The target is the ZAD domain of the Drosophila melanogaster zinc finger protein indra. The site consists of one face of a helix and a neighboring loop, and the binder is an antibody Fv. Every structure and outcome here is computed rather than measured.

Target sequence: VRCDHCGTSQGSKSVFSGQKVFLGRKITDVLETITHRSIPSSLPIKICFVCTSTFMSSAALIEKVRETVDRVQEQ

Starting design: VH: QVQLVQSGAEVKKPGASVKVSCKASGYSSTNYVMHWVRQAPGQGLEWMGYIFLNNGVAKYNEKFKGKATMTSDTSASTAYMELSSLRSDDTAVYYCARTDLSEGPYMDYWGQGTTVTVSS VL: DIVMTQSPSTLSASVGDRVTITCKASQSVESYLAWYQQKPGKAPKLLISDATSLESGVPSRFSGSGSGTEFTLTISSLQPDDFATYFCQQIYGLPSTFGQGTKLEIK

Computed backbone of the complex, before any changes:
Amino acid sequence: VRCDHCGTSQGSKSVFSGQKVFLGRKITDVLETITHRSIPSSLPIKICFVCTSTFMSSAALIEKVRETVDRVQEQ
Amino acid sequence: QVQLVQSGAEVKKPGASVKVSCKASGYSSTNYVMHWVRQAPGQGLEWMGYIFLNNGVAKYNEKFKGKATMTSDTSASTAYMELSSLRSDDTAVYYCARTDLSEGPYMDYWGQGTTVTVSS
Amino acid sequence: DIVMTQSPSTLSASVGDRVTITCKASQSVESYLAWYQQKPGKAPKLLISDATSLESGVPSRFSGSGSGTEFTLTISSLQPDDFATYFCQQIYGLPSTFGQGTKLEIK
Repeated sequence: VRCDHCGTSQGSKSVFSGQKVFLGRKITDVLETITHRSIPSSLPIKICFVCTSTFMSSAALIEKVRETVDRVQEQ
Repeated sequence: QVQLVQSGAEVKKPGASVKVSCKASGYSSTNYVMHWVRQAPGQGLEWMGYIFLNNGVAKYNEKFKGKATMTSDTSASTAYMELSSLRSDDTAVYYCARTDLSEGPYMDYWGQGTTVTVSS
Repeated sequence: DIVMTQSPSTLSASVGDRVTITCKASQSVESYLAWYQQKPGKAPKLLISDATSLESGVPSRFSGSGSGTEFTLTISSLQPDDFATYFCQQIYGLPSTFGQGTKLEIK
């Protein structure tokens, strides 16, 4: 199975659909955080573990930066 | 072979802080997550949060926000957890455990645990 | 938080017995469930991932089943080495949560 983001061929077990959960978070929710767009649960995207982990860490960073901006705005 | 080695046991007084380390070896990937899990004496396991080793960003169990601070040194393959304002009920064994991001979300290797004892 | 409830809390059994430990989730965790074995003074050891997948090096007498809200760990023929405490863990939602544990005692 080929990852839709990086194009690398992967075993089917190493590729996530958008409805899967990884590290306690749904992949479509992670994609929504990164893209700032609504992502349908039926989106036929397939993403390898490496790309998924990158998306997870990126989404976490975005959320932390958002918290920082919100905190400063409340001062 | 994957191996997680934690820092040694600590005895602290209430109000002090402690920093526990967890060094990973035998793993060639740079992309993994380190979890921290505590176990009070005679008690079950409690997930505290995880940290991405590649960018140092952490996700915390809300229960431990303000108590625990997780950091990392990616070049040393080491994760850290600092506990502040220690109380007697922080006495526990603290484990690190990793998730191999190429295999899935499960904690497949655990450190040996670090006993933190808080007593006056 | 998703609450994981194990039963029984303590189980006494003899070598050779078939034993079953149950884990119930307060809401569906789909198949995002792990089982761990912990011996006194040792770190937990992952036995089962994805509710049913046996980890490498784990004896085949261990098996997992279930999905959604109810899961079981089965030891088909109990061995002396199986004396330990067993925990389930959901990794469906944050915070990840563990069951309270089941202590398996050998008669």

Antibody residues are marked HC (heavy chain) or LC (light chain), and unmarked residues are the target's. Numbering is sequential along each chain.

At the start, HC V33, HC Y50, HC F52 and HC L101 gather around L23 in the loop, while LC Y32 and LC Y92 cover V21. CDR-H2 lies along the helix from M56 to K64.

Round 1 introduces HC F52H/V57Y/K59N/E103L. HC F52 spans L23, M56, S57 and A60, HC V57 meets A60, L61 and K64, HC K59 forms a salt bridge with E63, and HC E103 grazes F49. The variant ranks worse than the start, which remains the current lead. HC H52 retains only A60, and although HC Y57 reaches E67, the salt bridge and the light chain's hold on V21 disappear. Any of these losses could contribute.

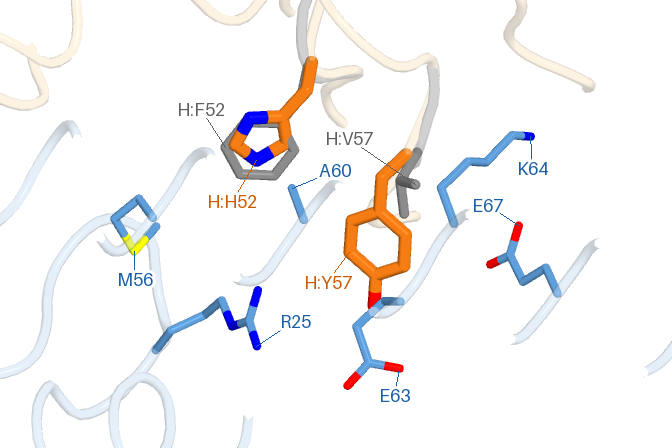
HC V57Y/F52H near M56, A60, E63 and K64, with the old binder laid onto the new pose, old side chains gray, new ones orange and target residues blue. Here and below, any dashes link polar atoms that lie close in one sampled model; the description keeps to bonds found in a majority of the models.

Round 2 tries HC H35V/F52T/G104I/P105L. Besides the ring bridging loop and helix, this replaces HC P105, which rests on F22, and HC H35 and HC G104, which skim L23 and the F22/F49 pair respectively. Predicted binding is far weaker, and the set is dropped. The complex cannot be placed reliably, so contacts offer no explanation.

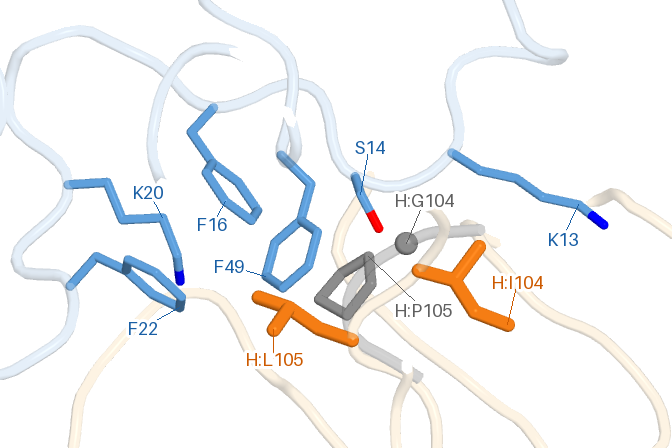
HC P105L/G104I near K20, F22 and F49, with the old binder laid onto the new pose.

Round 3 makes HC P105N alone, changing the CDR-H3 proline against F22. Predicted affinity increases, and this becomes the current lead. The asparagine keeps that contact and hydrogen-bonds to the backbone of V21 and L23, while LC I91 gains a backbone-to-backbone hydrogen bond with G24. Either the new bonding or release from proline's rigidity could be responsible.

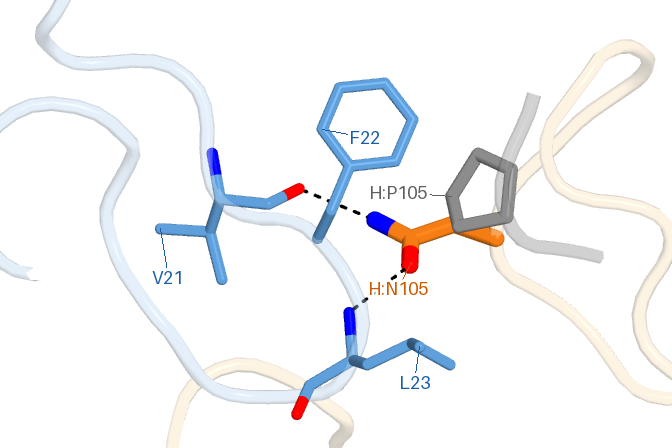
HC P105N beside V21, F22 and L23.

Round 4 pairs HC T30I with LC G93R. The threonine has no lasting target contact, and the glycine only brushes G24. The pair is computed to be favorable and is carried forward. Neither new residue engages further, but HC N31 and HC N54 gain contact with S53, and HC N55 with S57. The benefit may be indirect and cannot be assigned to either mutation.

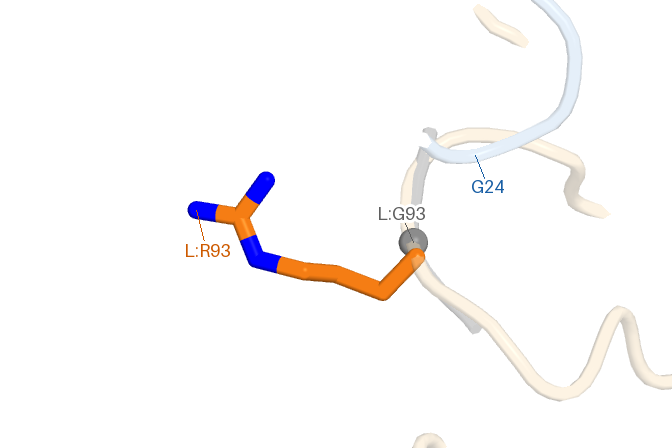
LC G93R beside G24.

Round 5 combines HC S29I/N31H/G104S with LC L94Q. HC S29 is off the interface, HC N31 hydrogen-bonds to S53, HC G104 grazes F22, and LC L94 leans on G24 and R25. The result ranks slightly better and becomes the current lead. HC H31 preserves the S53 bond, LC Q94 bonds to the L23 backbone, and HC L101 now reaches M56. An amide plausibly suits exposed loop backbone, though its contribution is not isolated.

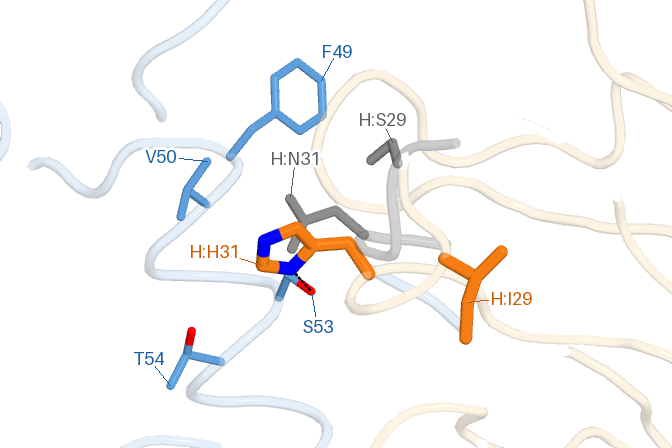
HC N31H/S29I with F49, V50, S53 and T54.

Round 6 brings HC Y50V/E103L and LC I91L/Q94I. HC Y50 sits against L23, HC E103 skims F49, and LC I91 and LC Q94 bond to the loop backbone. Predicted affinity decreases sharply, so none is kept. The pose shifts, both bonds vanish, and HC V50 and LC L91 meet F22 instead. Shrinking the tyrosine while removing the amide may dismantle the seat for L23.

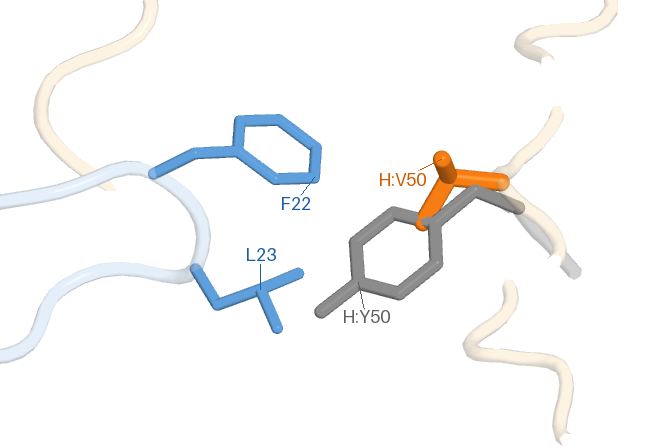
HC Y50V with F22 and L23.

In round 7, HC K59H/S104W replaces the lysine paired with E63 and a serine at the edge of F49. This ranks far worse than the current lead and is discarded. The tryptophan lodges among F16, K20, F22 and I27, but the antibody moves, losing the salt bridge and the hold of HC H31 on S53. The new hydrophobic contacts apparently fail to repay what is lost.

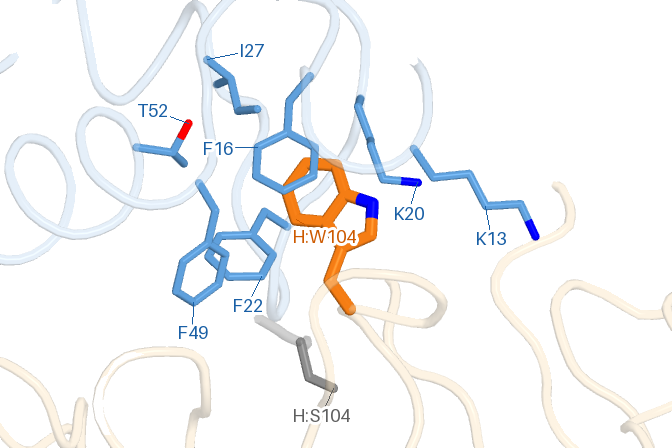
HC S104W among F16, K20, F22 and I27.

Round 8 tests HC L101Y, at a leucine nestled among L23, S53 and M56. The mutation is predicted to diminish binding greatly, and leucine stays. Tyrosine hydrogen-bonds to S53 but gives up M56, as does HC F52, and HC H31 leaves S53. The junction of loop and helix probably fits a branched aliphatic group better than a long, polar-tipped ring.

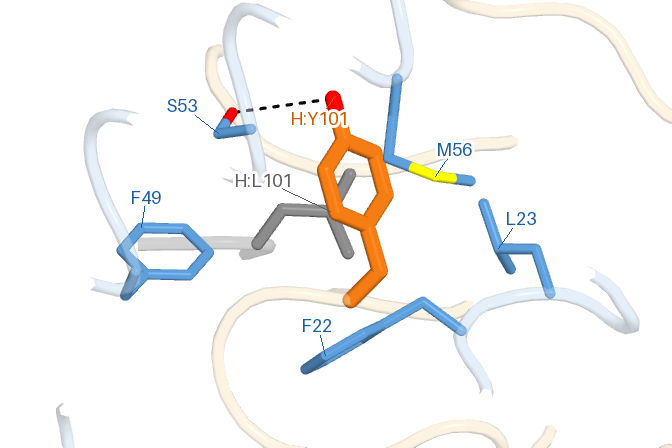
HC L101Y near L23, S53 and M56.

Round 9 makes HC N105V, exchanging the asparagine that touches F22 and bonds to the V21 and L23 backbone. Predicted binding is essentially unchanged, and the current lead stands. Valine keeps the F22 contact without those hydrogen bonds. This suggests that the gain in round 3 owes more to removing proline than to adding an amide.

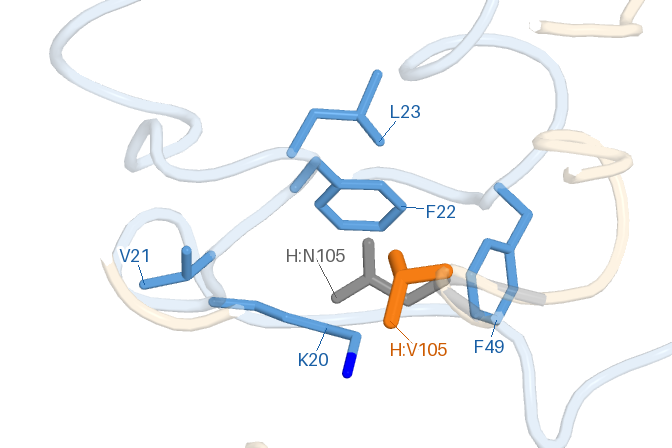
HC N105V beside V21, F22 and L23.

Round 10 restores two starting residues with HC I29S/S104G. The isoleucine makes no steady contact, and the serine only brushes F49. The reversal is computed to be slightly unfavorable and is not adopted. Glycine grazes F22, while HC L101 slips off L23 and M56, so one or both replaced residues may help position the contact loops.

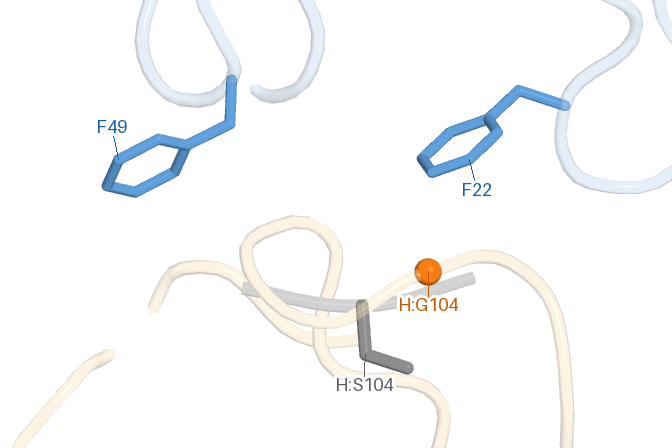
HC S104G with F22 and F49.

Round 11 tries HC N55L, at an asparagine bonded to the S57 backbone. It ranks about level with the current lead, which is retained. Leucine lies against S57 and L61, perhaps making up in nonpolar contact what is lost in hydrogen bonding.

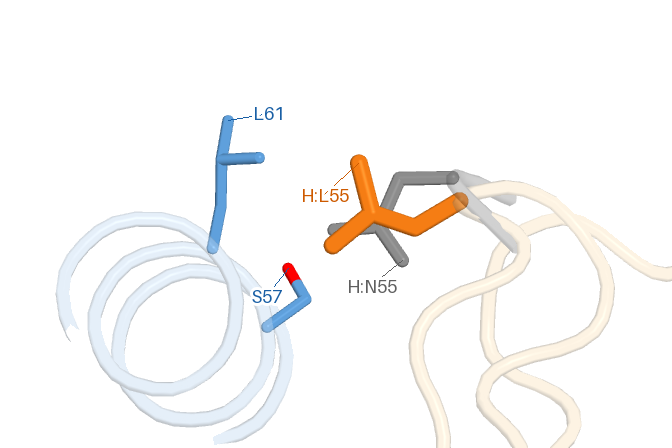
HC N55L beside S57 and L61.

Round 12 joins HC S102H to LC I91W. The serine skims F49 and V50, and the isoleucine's backbone bonds to G24. Predicted binding is weaker, and both are set aside. Histidine now presses on F49 and V50, and tryptophan covers L23 and G24 with the bond intact. However, HC H31 loses S53 and HC L101 loses M56, as if the added bulk displaces them.

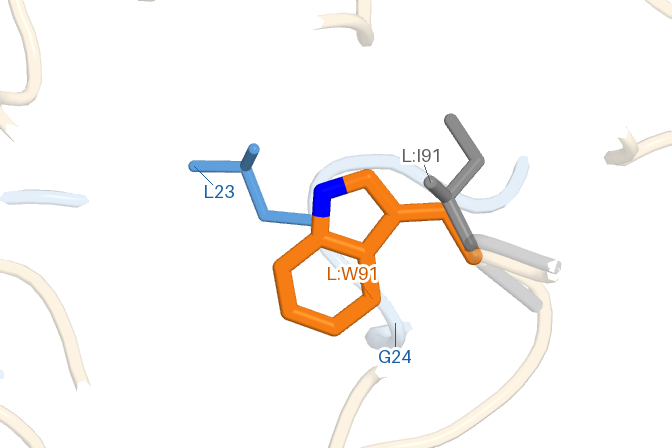
LC I91W with L23 and G24.

Round 13 applies HC D100N/S104G/N105P and LC R93G. HC N105 engages the loop from V21 to L23, whereas HC S104 grazes F49, LC R93 grazes G24 and HC D100 has no stable partner. The variant ranks worse and is dropped. Proline keeps F22 but cannot donate hydrogen bonds. The decline is consistent with undoing earlier gains, although the individual effects are inseparable.

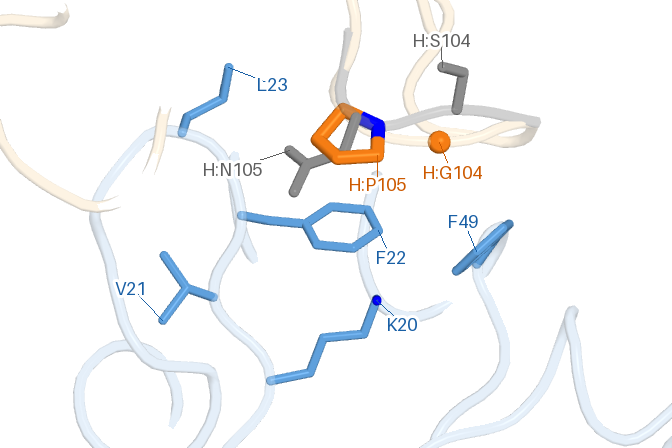
HC N105P/S104G near V21, F22, L23 and F49.

Round 14 couples HC S104G with LC Q94L, removing the serine near F49 and the glutamine bonded to the L23 backbone. Predicted affinity decreases, leaving the current lead in place. Leucine touches G24 without that bond, and HC H31 trades S53 for F49 and V50. Since round 10 shares the glycine and costs less, the glutamine probably helps, though the comparison is imperfect.

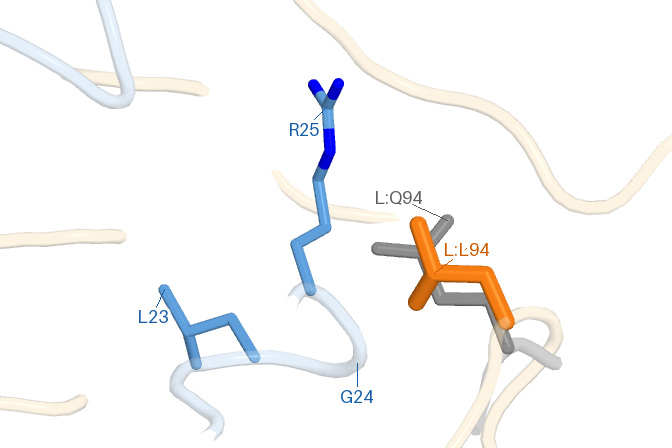
LC Q94L beside L23, G24 and R25.

Round 15 makes HC E103S, at a glutamate in marginal contact with F49. Predicted affinity hardly moves, and the mutation is not kept. Serine is equally peripheral, suggesting that the charge matters little here.

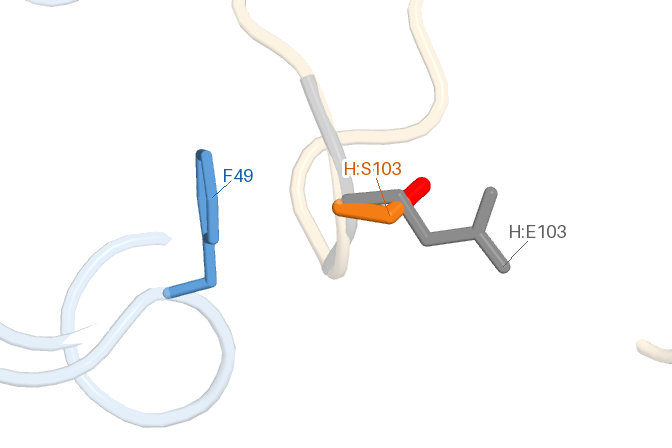
HC E103S near F49.

The best design overall is the one from round 5, carrying HC S29I/T30I/N31H/G104S/P105N and LC G93R/L94Q. It ranks far better than the start, and its interface is predicted with confidence.

Final design: VH: QVQLVQSGAEVKKPGASVKVSCKASGYSIIHYVMHWVRQAPGQGLEWMGYIFLNNGVAKYNEKFKGKATMTSDTSASTAYMELSSLRSDDTAVYYCARTDLSESNYMDYWGQGTTVTVSS VL: DIVMTQSPSTLSASVGDRVTITCKASQSVESYLAWYQQKPGKAPKLLISDATSLESGVPSRFSGSGSGTEFTLTISSLQPDDFATYFCQQIYRQPSTFGQGTKLEIK

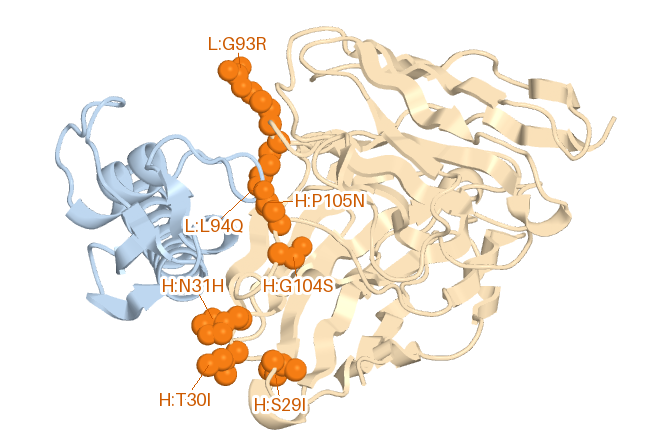
The whole final complex, with the target pale blue, the binder pale orange and side chains that differ from the start as orange spheres.

The predictions favor a binder that holds loop and helix together. Around L23 they favor the hydrophobic seat formed by HC V33, HC Y50 and HC L101, with the clearest evidence for leucine over tyrosine at HC 101. Along the helix, the preferred design has an aromatic HC F52, a compact HC V57, a hydrogen-bonding partner for S53 at HC 31 and a positive HC K59 opposite E63, although these are only tested in combinations. Along the loop, LC Y32 and LC Y92 cover V21, while the LC I91 backbone and the LC Q94 amide bond to the target's main chain.

HC 105 accepts asparagine or valine in preference to proline, HC 55 accepts asparagine or leucine, and HC 103 does as well with serine as with glutamate. The predictions disfavor the combinations that shrink the CDR-H2 aromatics, and the variants that add bulky rings to CDR-H3, where new contacts repeatedly come at the expense of established ones on the helix.